# Nanobody mutations against an ABM domain-containing protein

Target, an ABM domain-containing protein from Glomerellales: MGTDQIDLVAIITPKKGQTERFLSLFAACAAHAEKSEPGTLRYRIHRGKRDETSGAEELVVCETYENAAALQTHLAGAHVKAMVGEIEAGTLTENVKVIHVTPGAGYERARF

Starting nanobody, numbered sequentially rather than by an antibody scheme: QVQLVESGGGLVQAEGSLRLSCLVSGDVSLFSEWGWYRQAPGKQREFVARIFLDLLKVYADSVRGRFTISKDNSKKTLYLQMGSLQPEDTAVYYCRLENRGTYWGQGTQVTVSS

The two are predicted to dock like this:
Amino acid sequence: MGTDQIDLVAIITPKKGQTERFLSLFAACAAHAEKSEPGTLRYRIHRGKRDETSGAEELVVCETYENAAALQTHLAGAHVKAMVGEIEAGTLTENVKVIHVTPGAGYERARF
Amino acid sequence: QVQLVESGGGLVQAEGSLRLSCLVSGDVSLFSEWGWYRQAPGKQREFVARIFLDLLKVYADSVRGRFTISKDNSKKTLYLQMGSLQPEDTAVYYCRLENRGTYWGQGTQVTVSS
């Protein structure tokens, strides 16, 4: 992996009742990226456990881009703009955090 | 080594507008989040707006539709355009940068008279 690679983790708290809509919008972004964005190397969302008391749920997004140009291509996509617009409007999410990450420690095992 | 300087605060009439600026000096490559917070007298500091990836804007419900966050990378400056100001917006406004460290400016006072 080159030194130009960009890794992001996003932590998403959907508004009450909006988790499935967020997942649907994300899935559209992912389908487009898989088909048309070869520089989007990883684009996955994971659901956290729902807090039984508050009902709060967190979603964790892991994204890897080959370089800055690949990230900009992804951000310019129509599906991404649609999802970002709903976040900005305040109808979809209670909170969003995006973190640029670099390797700290650990390993990844090869898979077949 | 990172310094943040806010400017543009002042006294303004209700329904008026102000634009706040936050000039950042030093190496900004480490920050994923650029944002504004505010603190009214006797209250806790609260989130106002933040921007990720120069694109993804998040607002507190109380300011959505009235305030706009933006960033000029060539000037290393974060902006907050505040419109339709109300007395409840009176506060010291702080710029904040975060990723591998949290940096705050010293704040700029905004006072909205009725």
């Amino acid at each position: 992996m080159g030194t130009d690679q960009i890794d992001l983790v996003a932590i998403i708290t959907p508004k009450k009742g909006q988790t499935e809509r967020f997942l649907s919008l994300f899935a559209a972004c992912a389908a487009h990226a898989e088909k048309s964005e070869p520089g989007t190397l990883r684009y996955r969302i994971h659901r956290g456990k729902r807090d039984e008391t508050s009902g709060a749920e967190e979603l964790v997004v892991c994204e890897t881009y080959e370089n800055a140009a690949a990230l900009q291509t992804h951000l310019a996509g129509a599906h991404v703009k649609a999802m970002v617009g709903e976040i900005e409007a305040g109808t979809l999410t209670e909170n969003v955090k995006v973190i640029h990450v670099t390797p700290g420690a650990g390993y990844e095992r090869a898979r077949f | 080594q990172v310094q943040l300087v806010e400017s543009g605060g002042g006294l303004v009439q209700a329904e008026g507008s102000l634009r706040l600026s936050c000039l950042v000096s030093g190496d900004v490559s480490l920050f994923s989040e650029w944002g504004w917070y505010r603190q009214a007298p006797g209250k806790q500091r609260e989130f106002v707006a933040r921007i990720f990836l120069d694109l993804l804007k998040v607002y507190a419900d109380s300011v959505r539709g009235r305030f706009t966050i933006s960033k000029d990378n060539s000037k290393k400056t974060l902006y907050l355009q505040m419109g339709s100001l109300q007395p409840e917006d009176t506060a010291v406004y702080y710029c904040r940068l975060e990723n591998r460290g949290t940096y705050w400016g010293q704040g700029t006072q905004v006072t909205v008279s009725s």

All structures and binding outcomes here were computed, and none was measured.

## CDR2 and its partner mutations

Round 1 took the starting nanobody as the template and put asparagine in place of Leu55 and arginine in place of Tyr59, both in CDR2. The variant showed far poorer predicted binding. Leu55 had packed against the target's helical Leu75 and Val84, and Tyr59 against its Glu88; both replacements only grazed these residues. Polar asparagine probably suited the hydrophobic patch poorly, and arginine formed no salt bridge.

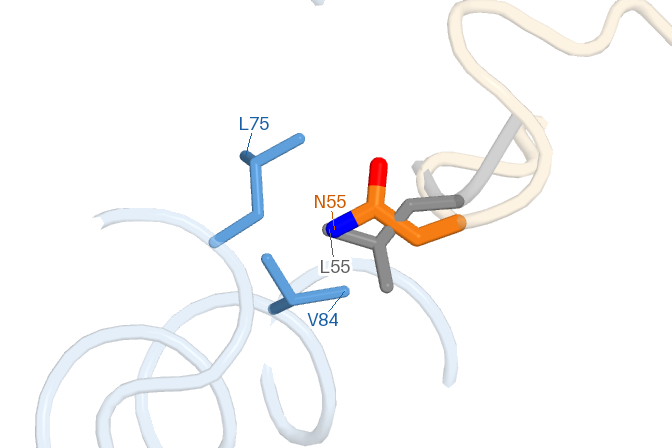
Asparagine in place of Leu55 near the target's Leu75 and Val84, with the old side chain gray, the new one orange and target residues blue. Only one of the repeated predictions is pictured each time, with dashes for its possible hydrogen bonds; only those that persist from model to model count as bonds in the text.

In round 2, histidine in place of Arg50 with isoleucine in place of Tyr59 made predicted binding weaker. Arg50 had hydrogen-bonded to Asn95 and the Val96 backbone on a target strand. The shorter histidine made neither bond, perhaps for lack of reach, and isoleucine only brushed the target's Glu88.

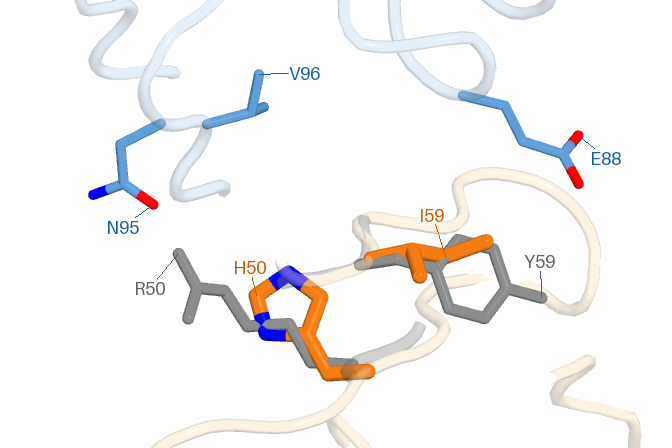
Histidine in place of Arg50 and isoleucine in place of Tyr59, with the target's Glu88, Asn95 and Val96.

With leucine in place of both Arg50 and CDR3's Arg100 in round 3, the complex was expected to be much less stable. No reliable pose emerged. Arg100 had held no steady contact, so suspicion fell on position 50, where leucine could not supply hydrogen bonds.

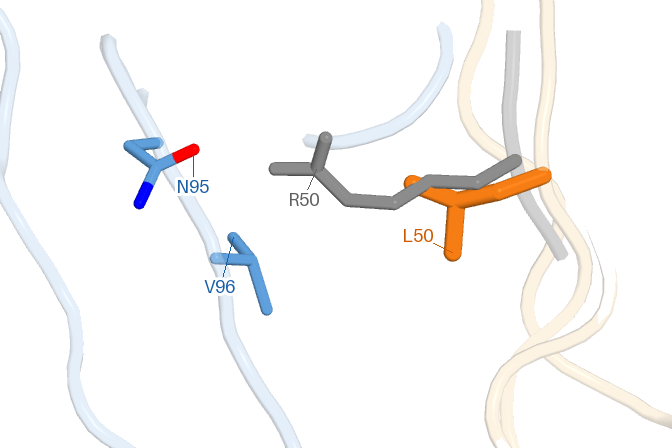
Leucine in place of Arg50, with the target's Asn95 and Val96.

The round 4 variant, with lysine in place of Phe52 and arginine in place of Lys57, showed much poorer predicted binding and could not be placed with confidence. Phe52 had rested on the target's Val98, and Lys57 on its Glu88. Bringing a charge to a hydrophobic contact seemed the harsher mutation, though neither was tested alone.

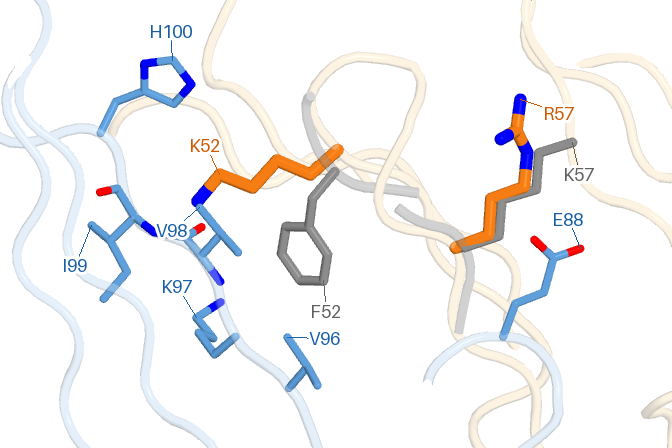
Lysine in place of Phe52 and arginine in place of Lys57, laid onto the template's pose beside the target's Glu88 and Val96 to His100.

In round 5, methionine in place of Leu56 with asparagine in place of Arg100 weakened modelled binding. Methionine kept leucine's packing on the target's Val84 and Ile87, and position 100 still had no steady partner. The contacts did not explain the loss.

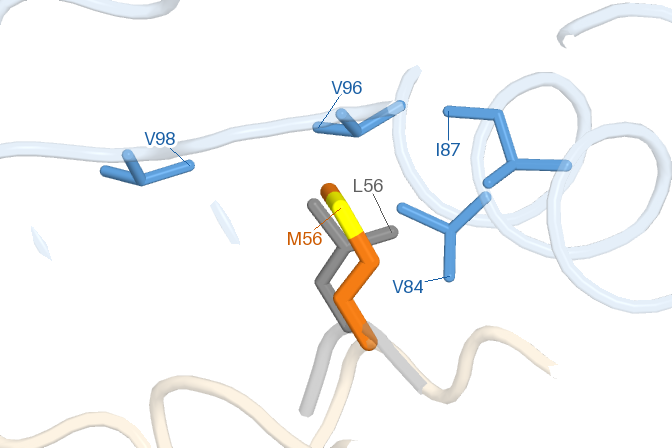
Methionine in place of Leu56, with the target's Val84, Ile87, Val96 and Val98.

Given threonine in place of both Val58 and CDR3's Glu98 in round 6, the nanobody was predicted to form a less stable complex. Val58 had lightly touched the target's Ile87 and Val96, while threonine grazed only Ile87. A hydroxyl may have been unwelcome on this nonpolar surface. The binder's position 98 made no lasting contact either way.

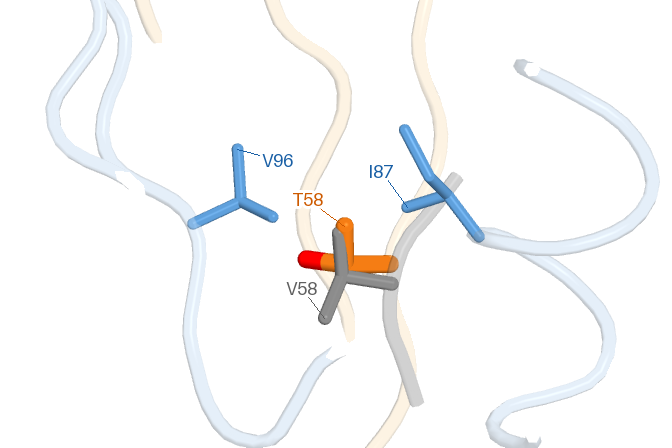
Threonine in place of Val58, with the target's Ile87 and Val96.

The round 7 variant, with methionine in place of Leu56 and serine in place of Tyr59, showed far poorer computed binding. Methionine moved from the target's Val84 and Ile87 to its Val96, and serine lost contact with its Glu88. That glutamate also lost its backbone hydrogen bond with the binder's framework Arg64, though it gained a backbone-mediated bond with the binder's Lys57. The same methionine had stayed put in round 5, suggesting that Tyr59 helped seat the loop.

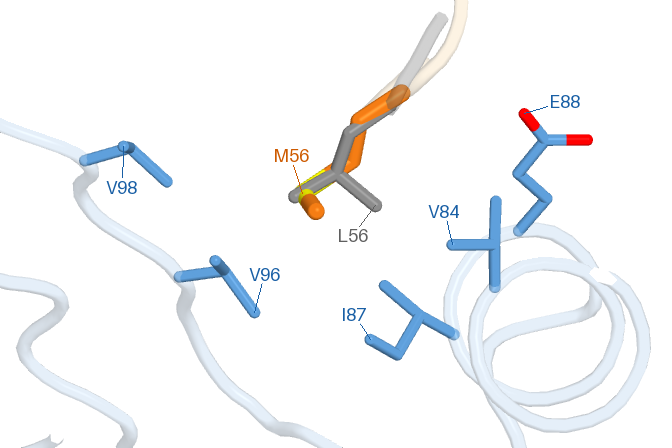
Methionine in place of Leu56, with the target's Val84, Ile87, Glu88, Val96 and Val98.

In round 8, glycine in place of Leu53 with arginine in place of CDR3's Asn99 made predicted binding much weaker, leaving no trustworthy pose. Leu53 had packed against the target's Leu75, whereas Asn99 had no steady partner. Glycine removed that hydrophobic side chain and may also have loosened CDR2.

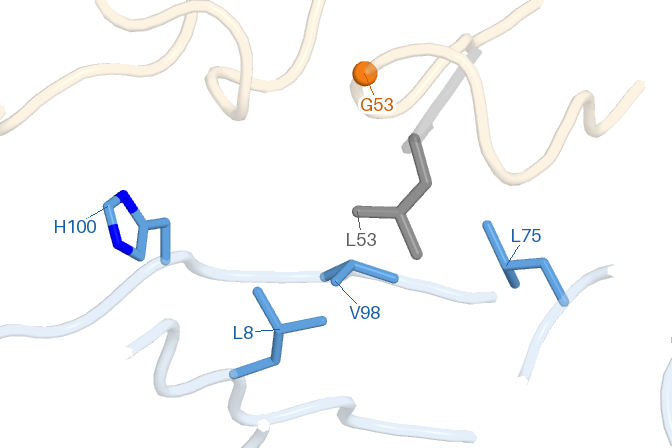
Glycine in place of Leu53, with the target's Leu8, Leu75, Val98 and His100.

## The target's strands and neighboring helices

With isoleucine in place of CDR1's Ser32 and serine in place of Asn99 in round 9, the modelled complex was less stable. Neither original residue had a steady contact. Isoleucine now packed on the target's Leu8 and His100, and the new serine formed a backbone hydrogen bond with His100. However, the pose shifted. The binder's Leu56 and Lys57 rearranged their contacts, and its Arg64 lost hold of the target's Glu88 and Ala89, which may have outweighed the gains.

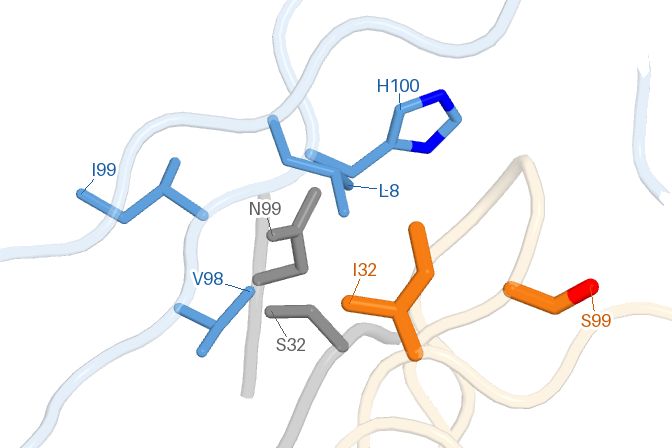
Isoleucine in place of Ser32 and serine in place of Asn99, with the target's Leu8, Val98, Ile99 and His100.

The round 10 variant, with leucine in place of both Phe52 and Val58, showed better predicted binding. Position 52 switched from the target's Val98 to its Val96, which position 58 now packed against instead of merely brushing. The binder's Leu56 joined them. This hydrophobic cluster around one strand residue plausibly explained the gain, and the pair entered the template together.

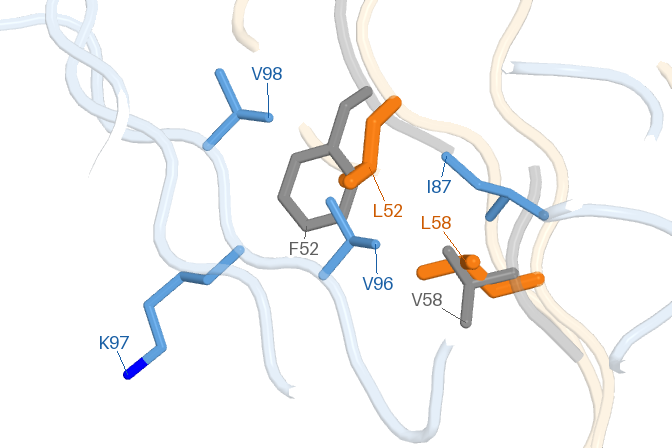
Leucine in place of Phe52 and Val58, with the target's Ile87, Val96, Lys97 and Val98.

In round 11, isoleucine in place of both Leu55 and Leu56 made predicted binding stronger. Ile55 kept the packing on the target's Leu75 and Val84, while Ile56 retained Val84 but gave up Ile87 and Val96. The contacts did not account for the gain, though isoleucine's branching near the backbone might have steadied the loop. Both mutations joined the template.

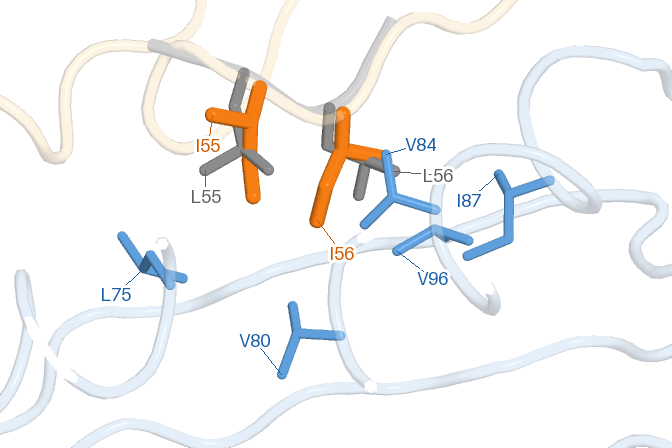
Isoleucine in place of Leu55 and Leu56, with the target's Leu75, Val80, Val84, Ile87 and Val96.

Once the binder acquired alanine in place of CDR1's Leu30 and isoleucine in place of Leu58 in round 12, the complex was expected to be far less stable. Isoleucine still packed on the target's Val96, but alanine lost the contact with its Leu71. The binder's Phe31 also came away from the target's Ile6, Leu8 and Leu71. New contacts with the target's Val98 and Leu8 apparently could not compensate for the disturbed CDR1.

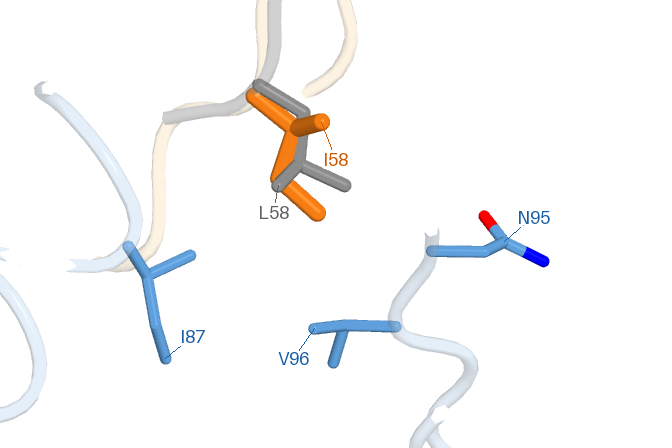
Isoleucine in place of Leu58, with the target's Ile87, Asn95 and Val96.

The round 13 variant, with glutamine in place of Ile56 and arginine in place of Tyr59, showed much poorer modelled binding and had no dependable pose. The original residues had packed on the target's Val84 and Glu88, respectively. As in round 1, a polar amide at a hydrophobic contact came together with Arg59, so their effects could not be separated.

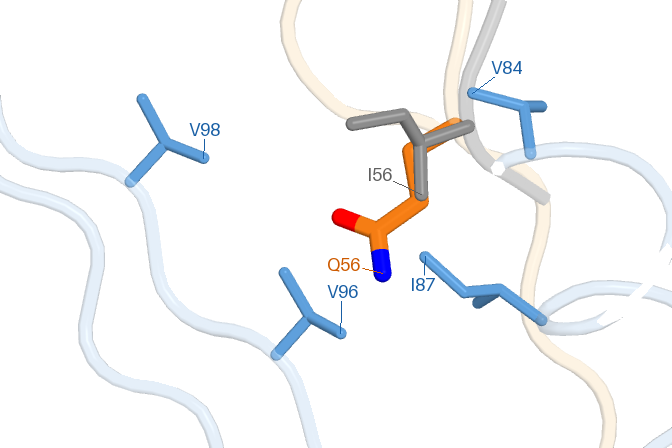
Glutamine in place of Ile56, laid onto the template's pose beside the target's Val84, Ile87, Val96 and Val98.

## CDR1 alongside CDR2

In round 14, asparagine in place of Phe31 with phenylalanine in place of Tyr59 made predicted binding far weaker. Phe31 had covered the target's Ile6, Leu8, Leu71 and His100, a largely nonpolar patch where the small, polar asparagine only grazed His100. The binder's Leu30 also left the target's Leu71. Phe59 made no steady contact with the target's Glu88, hinting that tyrosine's hydroxyl mattered.

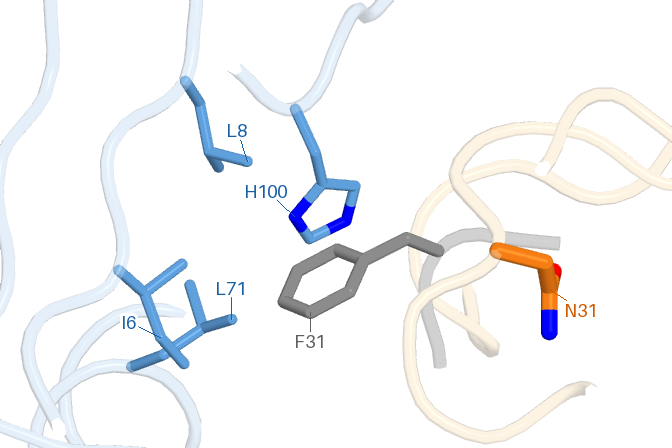
Asparagine in place of Phe31, with the target's Ile6, Leu8, Leu71 and His100.

With tryptophan in place of both Leu30 and Leu53 in round 15, the predicted complex was much less stable. Trp30 lost leucine's contact with the target's Leu71, and Trp53 kept the target's Val98 but traded Leu75 for Leu8. The binder's Phe31 and Tyr59 also slipped off the target's Leu71 and Glu88, respectively. The large rings may have kept the loops from settling against the helices.

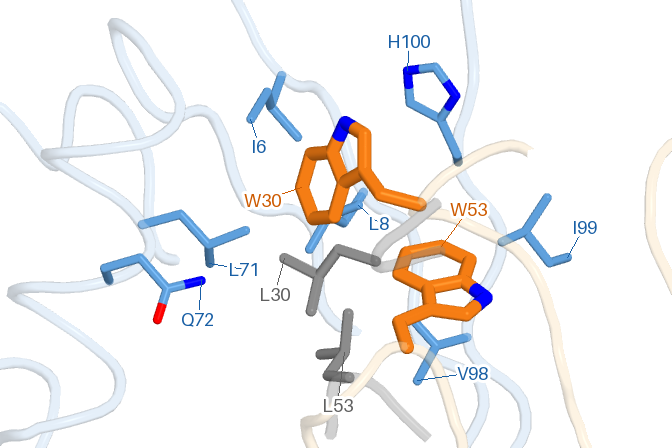
Tryptophan in place of Leu30 and Leu53, with target residues including Leu8, Leu71 and Val98.

The round 16 variant, with tyrosine in place of Phe31 and aspartate in place of Leu52, showed far poorer predicted binding. Tyrosine kept the target's Ile6, Leu8 and His100 but lost Leu71. Aspartate only skimmed the target's Val96 and Val98, where leucine had packed on Val96. Like lysine earlier, a charged side chain at position 52 probably suited this hydrophobic surface poorly.

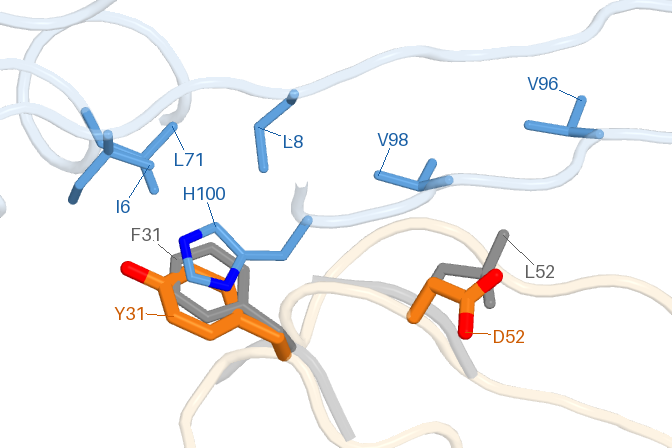
Tyrosine in place of Phe31 and aspartate in place of Leu52, with the target's Ile6, Leu8, Leu71, Val96, Val98 and His100.

In round 17, phenylalanine in place of Arg50 with tyrosine in place of Leu58 greatly weakened computed binding, and the pose was uncertain. Phenylalanine could not reproduce arginine's hydrogen bonds to the target's Asn95 and Val96, while tyrosine may have crowded leucine's spot against Val96.

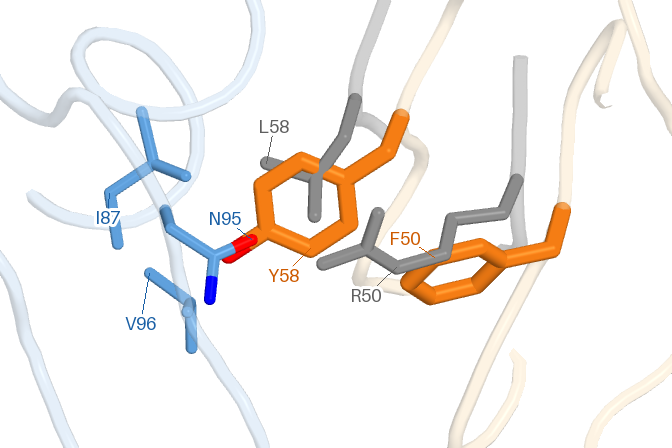
Phenylalanine in place of Arg50 and tyrosine in place of Leu58, with the target's Ile87, Asn95 and Val96.

Given phenylalanine in place of both Leu30 and Leu58 in round 18, the complex was expected to be far less stable. Both rings kept the old contacts and added others, Phe30 with the target's Leu8 and His100, and Phe58 with its Ile87. Yet the binder's Tyr59 and Arg64 stopped packing on the target's Glu88 and Gly90, respectively, although its Lys57 gained a backbone hydrogen bond with Glu88. The added bulk may have dislodged this edge of the interface.

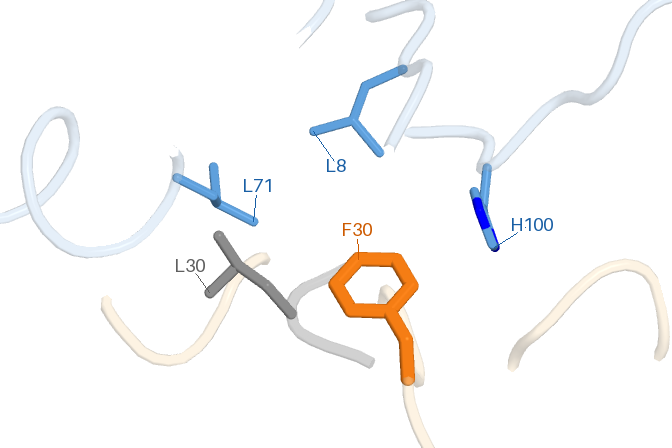
Phenylalanine in place of Leu30, with the old binder laid onto the new pose beside the target's Leu8, Leu71 and His100.

The round 19 variant, with aspartate in place of both Ser32 and Glu33, showed better predicted binding and became the template. Neither position had a steady contact before or after; Glu33's initial salt bridge with the target's Lys97 had already gone. The binder's Leu30 even lost its packing on the target's Leu71, so the contacts left the gain unexplained.

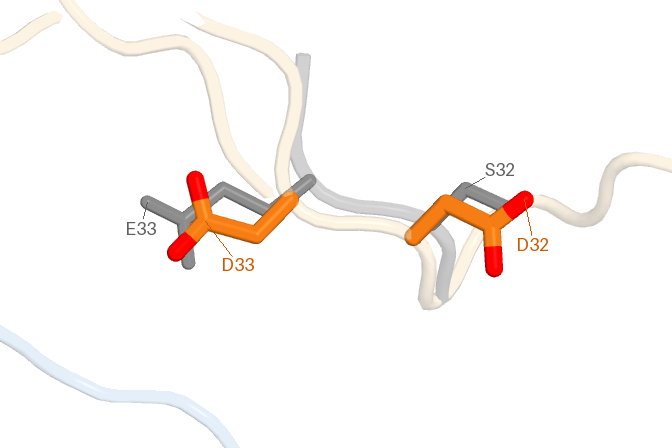
Aspartate in place of Ser32 and Glu33, with no target residue near enough to be drawn.

## The whole interface

The best design combined rounds 10, 11 and 19, carrying Asp32, Asp33, Leu52, Ile55, Ile56 and Leu58. Its predicted binding was far better than that of the starting nanobody, and its interface was modelled with confidence.

Final sequence: QVQLVESGGGLVQAEGSLRLSCLVSGDVSLFDDWGWYRQAPGKQREFVARILLDIIKLYADSVRGRFTISKDNSKKTLYLQMGSLQPEDTAVYYCRLENRGTYWGQGTQVTVSS

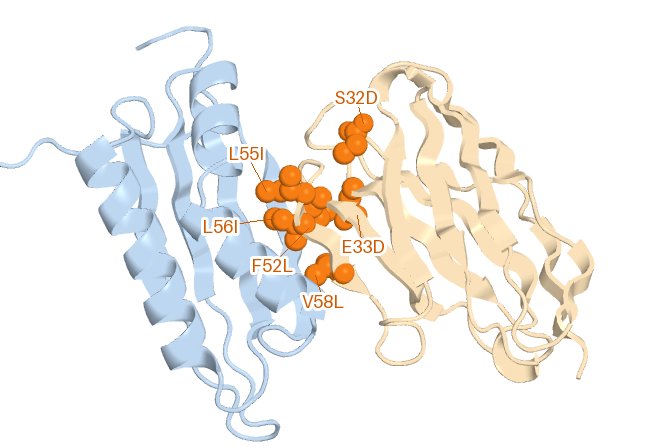
The final complex, with the target pale blue, the binder pale orange and side chains that differ from the start as orange spheres.

Because mutations always came in pairs, preferences at single positions remained inferences. The predictions favored a hydrophobic core of medium-sized aliphatic side chains in CDR2: Leu52 and Leu58 on the target's Val96, Leu53 on its Leu75 and Val98, Ile55 on its Leu75, and Ile56 on its Val84. In CDR1, they favored Phe31 across the target's Ile6, Leu8, Leu71 and His100, with leucine kept at position 30 and aspartates at 32 and 33.

Around that core, the predictions favored Arg50, a long hydrogen-bond donor reaching the target's Asn95 and Val96 backbone, and Lys57, Tyr59 and Arg64 holding its Glu88 to Gly90 stretch. They disfavored replacing Arg50 or Tyr59, putting polar or charged groups on the hydrophobic patches, stripping side chains from positions 30 or 53, and adding aromatic bulk at 30, 53 or 58, even where it brought new contacts.